The target is a DUF3788 family protein from Bacteria candidate phyla.

Target sequence: MKSEDPTKLITGLINFIRFAYSPEEKTKESKEGEKTIFFRKGGKSLCYIETKNGVYTVTVVIGASLNEKVQQADISLKAKDIFKKAKQFHDGKWLFFEIKTNRDIDDVKSLLAIKRPLRKK

Starting minibinder: NEEEEEEEKTISLEDIEDAILEVVGDFTSPEALDAAIAAIIKAEEAEKNQELSEEDIDFIFFRAYRKWFRYFNQ

Folding the sequences together gives this model.
């Protein structure tokens, strides 16, 4: 029936980010084999994707100038709650998403498009 | 054969991260945490006479904020 495999979801997200944004990326790996990929474009972070014990977390930083756009975005109630509760740091709100479903991926993609709009054809 | 290569007069990102992660729970405000991270980075850059890249600095902040979030949302 439903098969929302987090590994397939995150692989799909990584492929999307590479295709849509052609970002710079770096990977760091811990001694325990945990991996973090961080994507950057134009000197700014796009997101961080971390893997620990089969759990995938995507981190997106939303600058204060984008708060209204996120509040108006068509994203899930889960994502809006994460945004509402997120603490404001010097460079913005840091949103942490544990990836479990396709909805989580769609929310992340929407936030990335707010940070760095995709061009329309 | 001696495989213990003495290492570096270079900045160790793991050492900076470890130092920050040990104290991250002591800071209850984002401003205090930001200042502490910046101070640790500046001290290490001065000690090693080396500057970290923006990418490495961003990653250090990422690790610190992830741990800080866990401390205050558990």
């Amino acid at each position: 029936m439903k098969s929302e495999d987090p590994t397939k979801l995150i692989t799909g997200l990584i492929n999307f980010i590479r295709f849509a944004y052609s970002p710079e990326e770096k990977t760091k790996e811990s001694k325990e084999g945990e991996k973090t990929i961080f994507f950057r474009k134009g000197g700014k972070s796009l997101c961080y994707i971390e893997t620990k014990n089969g759990v995938y977390t995507v981190t997106v930083v939303i600058g204060a100038s984008l708060n209204e756009k996120v509040q108006q975005a068509d994203i899930s109630l889960k994502a809006k709650d994460i945004f509402k509760k997120a603490k404001q740091f010097h460079d913005g709100k840091w949103l942490f998403f544990e990836i479990k479903t396709n909805r989580d991926i769609d929310d992340v993609k929407s936030l990335l498009a707010i940070k760095r709009p995709l061009r329309k054809k | 054969n001696e495989e213990e290569e003495e290492e570096e007069k270079t900045i160790s990102l793991e050492d900076i991260e470890d130092a920050i992660l040990e104290v991250v729970g002591d800071f209850t405000s984002p401003e205090a945490l930001d200042a502490a991270i910046a101070a640790i980075i500046k001290a290490e850059e001065a000690e090693k006479n080396q500057e970290l890249s923006e990418e490495d600095i961003d990653f250090i902040f990422f690790r610190a904020y992830r741990k800080w979030f866990r401390y205050f949302n558990q």

Every structure and binding effect we discuss is inferred by computation, and none has been measured.

## Variant 1: position 55

We begin by mutating the binder's Glu55 to Ile. The glutamate lies against the target's Lys26 and Arg40, forming a salt bridge with the lysine. Predicted affinity falls, so the starting design remains the current lead. No reliable binding mode emerges, and the lost charge pair may be part of the reason.

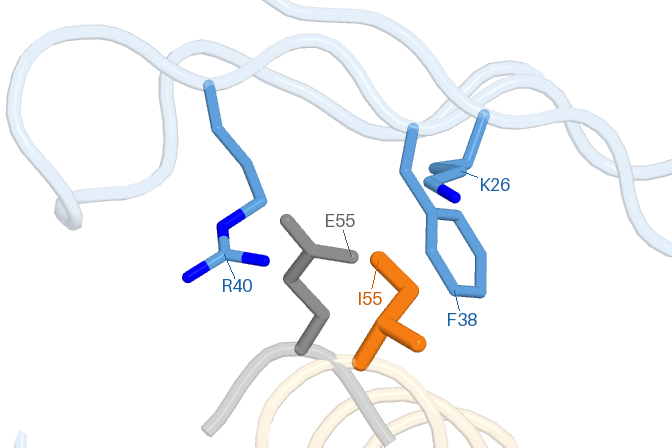
Glu55 to Ile beside target Lys26, Phe38 and Arg40, with the old side chain gray, the new one orange and target residues blue. Each close-up shows one of several predicted models, with close polar atoms joined by dashes; the discussion ignores those that don't recur across predictions.

## Variant 2: positions 34 and 62

Next come Asp34 to Glu and Phe62 to Leu. Asp34 hydrogen-bonds to the backbone of target His90, while Phe62 covers target Thr36, Tyr48, Glu50, Thr59 and Trp94. The pair lowers predicted affinity. The binder's placement becomes uncertain, and we cannot tell which mutation is responsible.

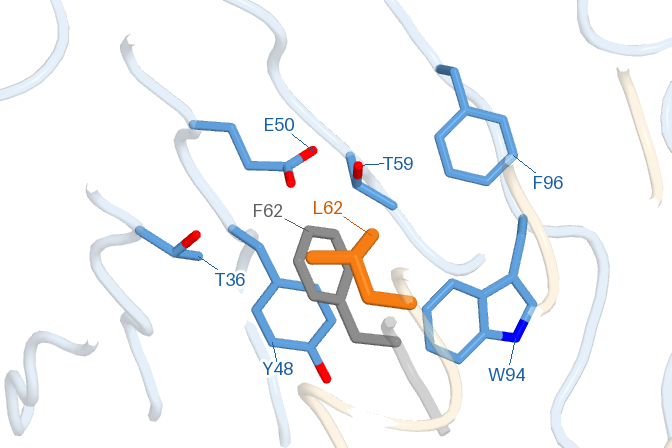
Phe62 to Leu among target Tyr48, Glu50, Thr59 and Trp94.

## Variant 3: position 69

Phe69 to Trp enlarges a ring that rests on target Phe96. Predicted affinity holds about level, and we keep the current lead. Tryptophan meets the same partner, so its extra surface seems to add little.

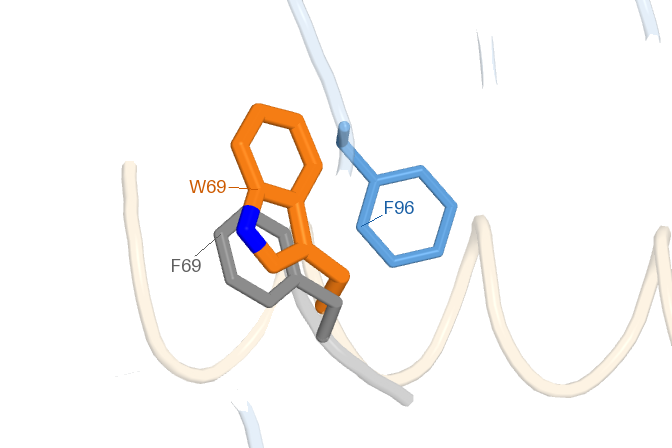
Phe69 to Trp beside target Phe96.

## Variant 4: positions 34 and 59

Now take Asp34 to Gln with Phe59 to Met. The aspartate bonds to target His90, and the phenylalanine touches target Lys28, Thr36 and Phe38. Here predicted affinity falls. With no dependable complex to inspect, we can only suspect that the short acid, the flat ring or both matter.

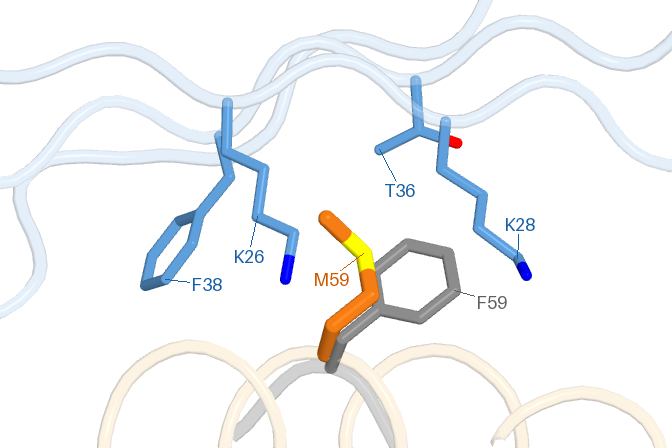
Phe59 to Met near target Lys26, Lys28, Thr36 and Phe38.

## Variant 5: positions 55 and 62

Two familiar mutations meet: Glu55 to Ile, at the salt bridge to target Lys26, and Phe62 to Leu, over target Tyr48 and Trp94. Predicted affinity is essentially unchanged, and neither is carried forward.

Ile55 lies against target Lys26, Lys28, Phe38 and Arg40, and Leu62 keeps all the ring's partners except Thr36. Because Ile55 alone was unfavorable, leucine appears to compensate, perhaps by letting the helix settle differently: binder Asp58 now hydrogen-bonds to target Tyr48.

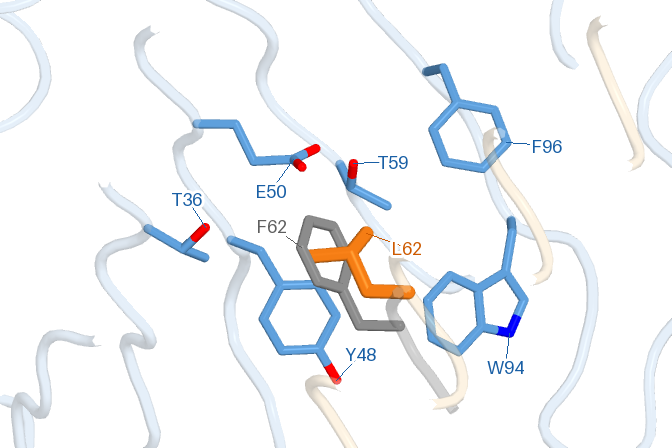
Phe62 to Leu with target Thr36, Tyr48, Glu50 and Trp94.

## Variant 6: positions 30 and 65

Consider Pro30 to Leu with Tyr65 to Trp. Both original residues touch target Phe89, and the tyrosine also contacts target Trp94 and hydrogen-bonds to His90. We see predicted affinity fall. The complex cannot be modelled with confidence, so crowding around Phe89 is only a guess.

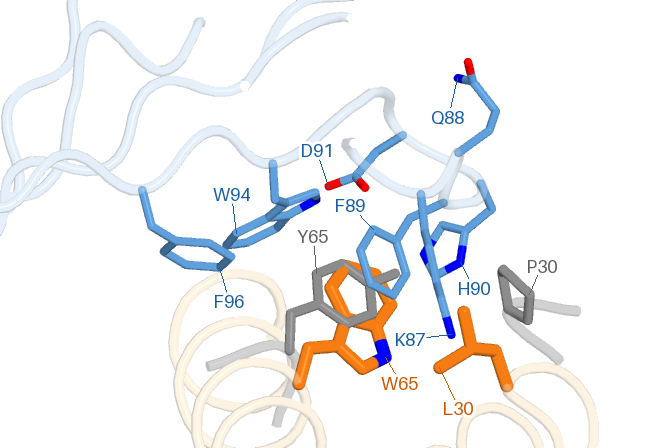
Tyr65 to Trp and Pro30 to Leu around target Phe89, His90 and Trp94.

## Variant 7: position 61

Phe61 to Lys swaps a ring lying on target His90 for a flexible, positive side chain. Predicted affinity rises sharply, making this the current lead.

Lys61 forms a salt bridge with target Asp91 and leans on Trp94. Lysine probably suits this spot because it does two jobs: its hydrocarbon stem can cover an aromatic surface while its tip pairs with an acid. The gain comes even though binder Tyr65 loses its hydrogen bond to His90.

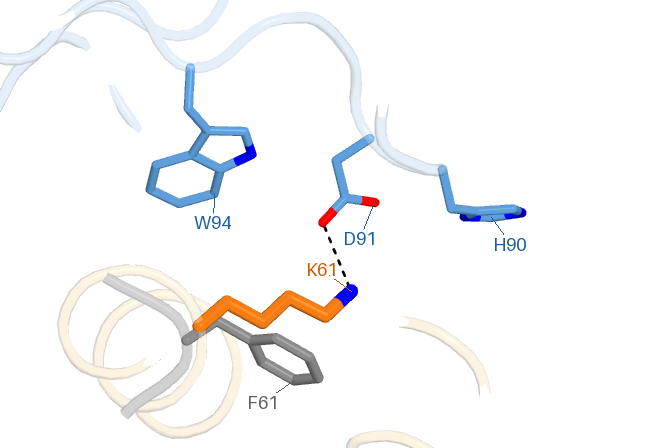
Phe61 to Lys beside target His90, Asp91 and Trp94.

## Variant 8: position 66

We turn to Arg66 to Tyr. In the current lead, the arginine pairs with target Glu34 and Glu50 and touches Phe96. There is a steep fall in predicted affinity. Tyrosine still contacts Glu50 and Phe96 and adds a hydrogen bond to target Thr57, but that apparently cannot replace the salt bridges.

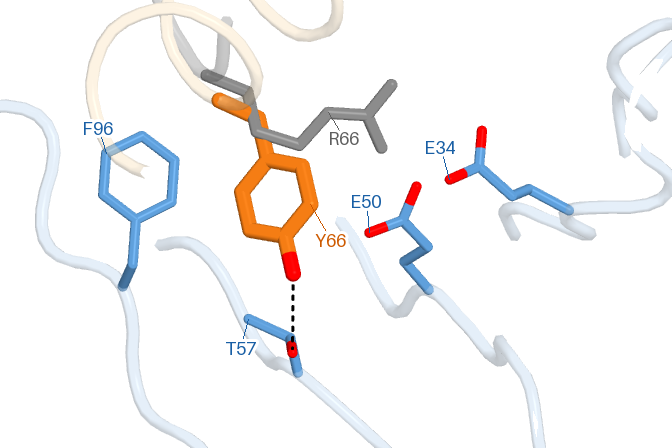
Arg66 to Tyr with target Glu34, Glu50, Thr57 and Phe96.

## Variant 9: position 66

Arg66 to Asn puts a small amide in place of that same link to target Glu34 and Glu50. Predicted affinity falls. Asparagine hydrogen-bonds to Glu50 and still reaches target Phe96. Both neutral replacements lose ground, which suggests that this acidic patch favors a positive charge.

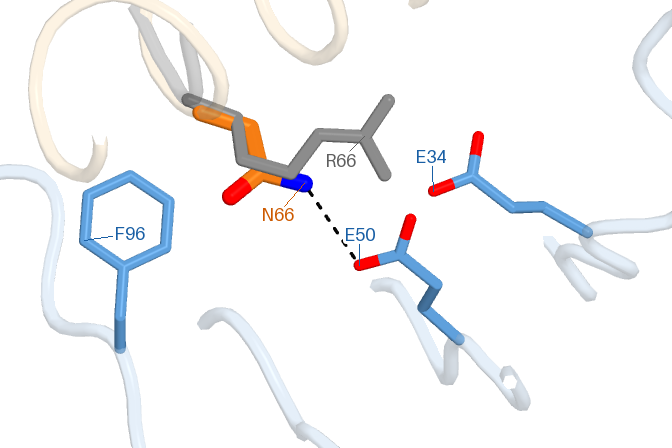
Arg66 to Asn with target Glu34, Glu50 and Phe96.

## Variant 10: positions 34 and 59

Asp34 to Ser shortens the residue at target Phe89 and His90, while Phe59 to Asp replaces the ring on target Lys28, Thr36 and Phe38. Predicted affinity falls a long way. No trustworthy arrangement is found. Burying a charge against Phe38 could be costly, though serine may also miss the backbone hydrogen bond.

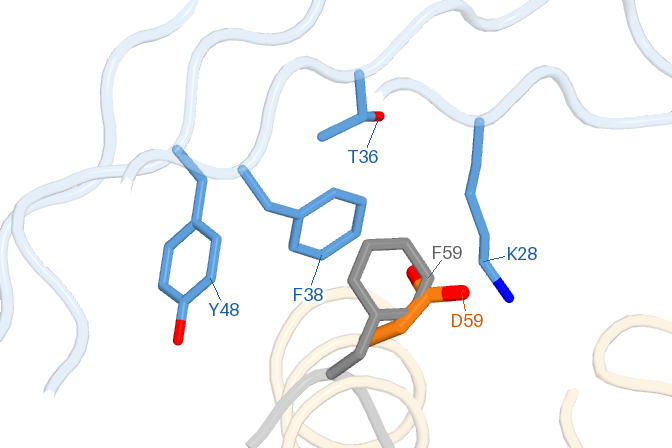
Phe59 to Asp near target Lys28, Thr36, Phe38 and Tyr48.

## Variant 11: positions 30 and 62

Here we have Pro30 to Phe and Phe62 to Asn. The proline touches target Lys87 and Phe89, and Phe62 covers the patch around target Tyr48 and Trp94. The result is a fall in predicted affinity. The binder sits differently, and neither new residue keeps a consistent contact. Added bulk at 30 or lost hydrophobic surface at 62 could each displace it.

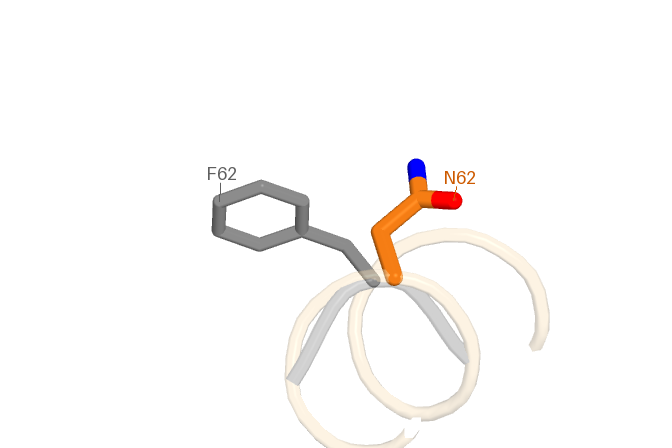
Phe62 to Asn, with the old binder overlaid on the new placement and no target residue near enough to draw.

## Variant 12: positions 55 and 58

Glu55 to Ile now accompanies Asp58 to Gly. These acids pair with target Lys26 and Arg40, respectively, and both touch Phe38. Predicted affinity rises, and both mutations join Lys61 in the current lead.

Ile55 rests on Lys26, and Gly58 preserves a backbone hydrogen bond to target Tyr48. Meanwhile, binder Glu54 takes over Arg40, and binder Asp56 pairs with target Lys28. Removing the side chain at 58 may let its neighbors engage better, but glycine is never tried alone, so the credit belongs to the pair.

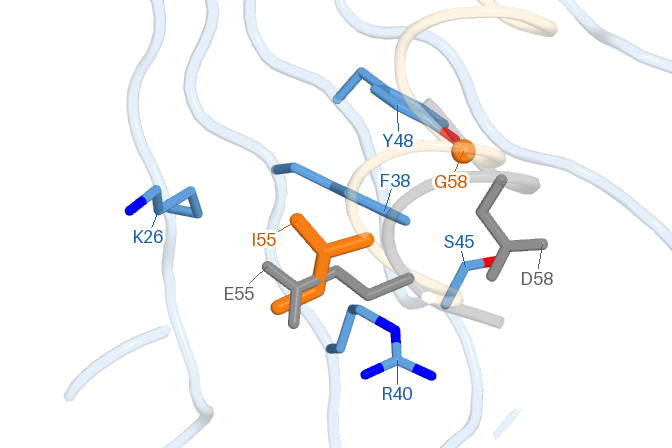
Asp58 to Gly and Glu55 to Ile near target Lys26, Phe38, Arg40 and Tyr48.

## Variant 13: positions 14 and 62

Glu14 to Ile alters a residue that grazes target Lys31, and Phe62 to Tyr adds a hydroxyl to the ring on target Tyr48, Glu50 and Trp94. Predicted affinity hardly moves, so the current lead stands. Ile14 has no lasting partner. Tyr62 gains a hydrogen bond to Glu50, which may only repay the cost of shedding water.

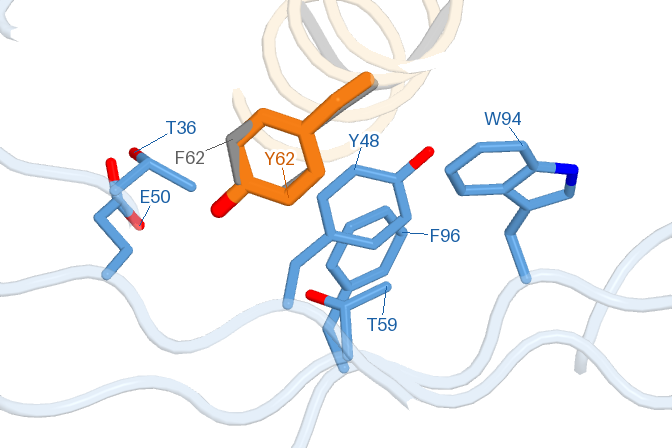
Phe62 to Tyr among target Tyr48, Glu50, Thr59 and Trp94.

## Variant 14: positions 69 and 70

The mutations are Phe69 to Met, at the contact with target Phe96, and Arg70 to Met, at a glancing contact with target Glu34. Together they lower predicted affinity. Met69 still meets Phe96, while Met70 finds no stable partner. The cost may be partly indirect, since binder Leu33 and Asp56 lose contacts with target Phe89 and Lys28, respectively.

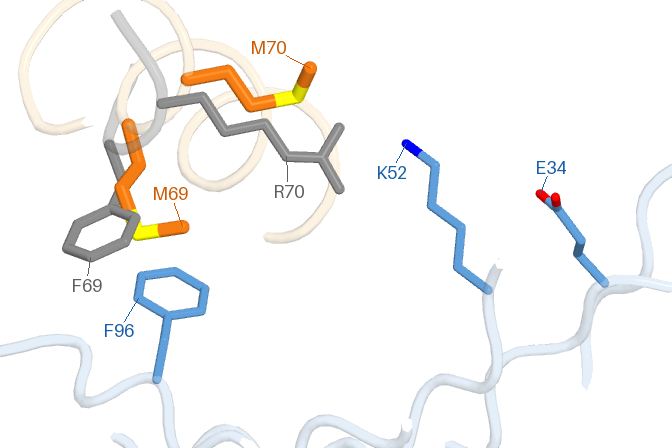
Phe69 to Met and Arg70 to Met near target Glu34, Lys52 and Phe96.

## Variant 15: positions 54 and 56

Glu54 to Tyr and Asp56 to Val replace the acids paired with target Arg40 and Lys28. Predicted affinity falls heavily. The modelled complex is too uncertain to read, but with the acids at 55 and 58 already gone, this basic patch probably has too little opposing charge.

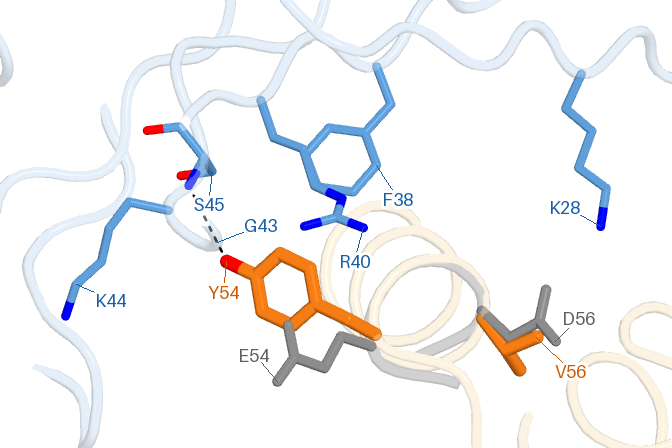
Glu54 to Tyr and Asp56 to Val near target Lys28, Phe38 and Arg40.

## Variant 16: positions 55 and 59

Now we combine Ile55 to Val with Phe59 to Asn. Both original residues touch target Lys26, and the ring also spans target Lys28, Thr36 and Phe38. A large fall in predicted affinity follows. Valine keeps its partner, but asparagine reaches only Lys28 and Phe38, and binder Gly58 loses its bond to target Tyr48. The missing ring is the likelier cause, although it is not isolated.

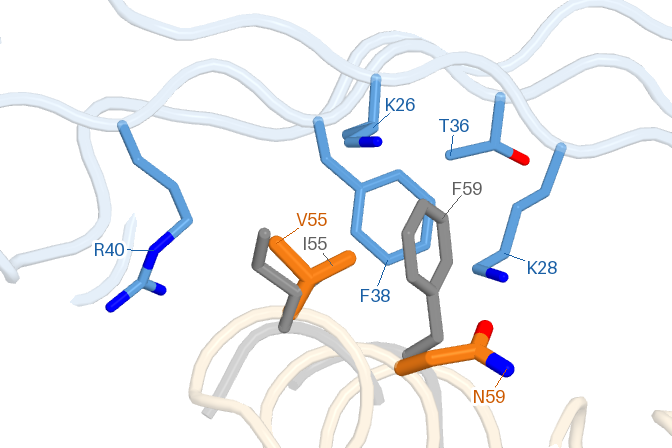
Phe59 to Asn and Ile55 to Val near target Lys26, Lys28, Thr36 and Phe38.

## Variant 17: positions 62 and 69

Phe62 to Leu returns, this time with Phe69 to His. The first ring covers the target's Tyr48 and Trp94 patch, and the second touches target Phe96. Predicted affinity rises, and we carry both into the current lead.

Leu62 gives up only target Thr36, His69 stays on Phe96, and binder Glu17 replaces Asp56 as the partner of target Lys28. These contacts do not clearly explain the gain. Leucine's earlier compensation for Ile55 hints at a contribution, but histidine may matter too.

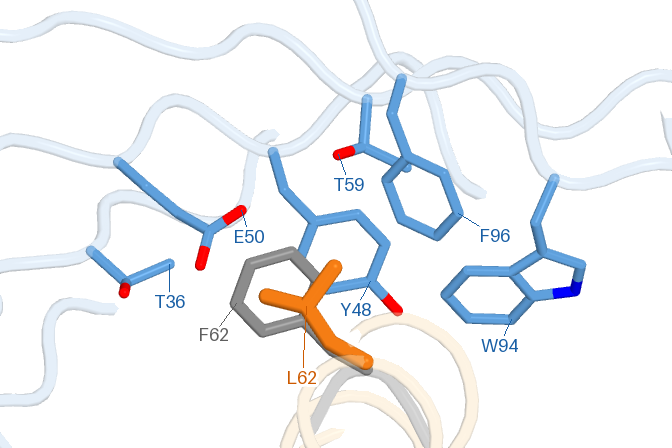
Phe62 to Leu against target Tyr48, Glu50, Thr59 and Trp94.

## Variant 18: positions 20 and 63

Ile20 to Val and Arg63 to Lys are conservative mutations at residues with no persistent target contact. Predicted affinity falls, and neither is kept. Lys63 gains a salt bridge to target Glu50, so the contacts leave this result unexplained.

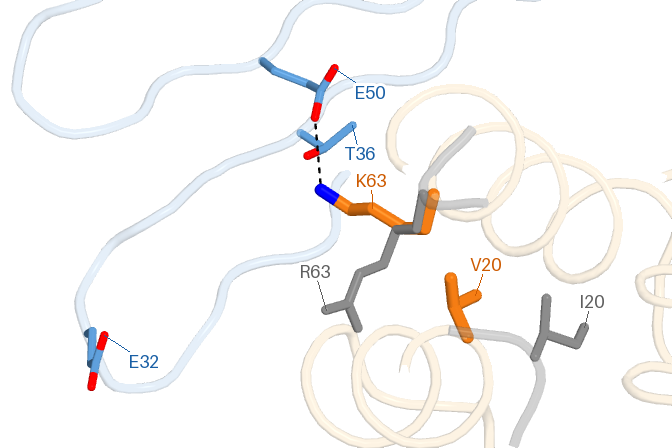
Arg63 to Lys and Ile20 to Val, with target Glu32, Thr36 and Glu50.

## What the predictions favor

The best design overall is variant 17, with predicted affinity far above that of the start. It carries Glu55 to Ile, Asp58 to Gly, Phe61 to Lys, Phe62 to Leu and Phe69 to His.

Its sequence: NEEEEEEEKTISLEDIEDAILEVVGDFTSPEALDAAIAAIIKAEEAEKNQELSEIDIGFIKLRAYRKWHRYFNQ

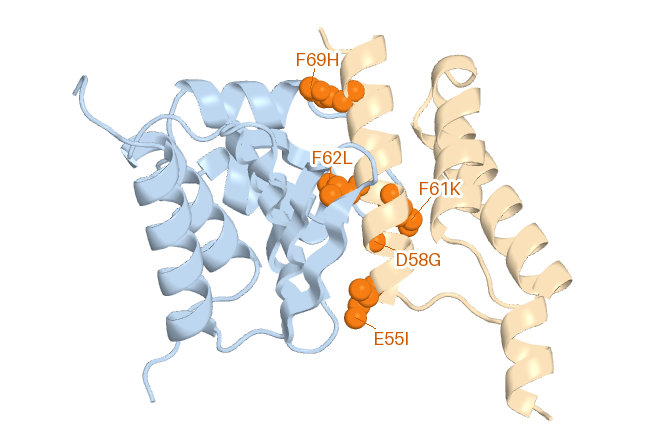
The whole final complex, with the target pale blue, the binder pale orange and the mutated side chains as orange spheres.

The predictions favor a helix that covers the target's aromatic residues and matches the charges around them. Binder Phe59 covers target Phe38, and binder Leu62 covers target Tyr48 and Trp94, where Phe or Tyr also fits. A ring at binder position 69 suits target Phe96. Binder Pro30, Leu33, Tyr65 and Trp68 surround target Phe89, while binder Asp34 holds the backbone of target His90.

The clearest evidence, from single mutations, favors long, positive side chains at 61 and 66, facing target Asp91 and target Glu34 and Glu50, respectively. The target's Arg40 and Lys28 are met by binder acids, here Glu54 and Glu17, with Ile55 and Gly58 favored as a pair nearby.

The predictions argue against neutralizing position 66 or removing the acids at 54 and 56 together. More tentatively, because the evidence comes from paired mutations, they discourage adding bulk around target Phe89, replacing binder Asp34, and putting small polar side chains at binder positions 59 or 62.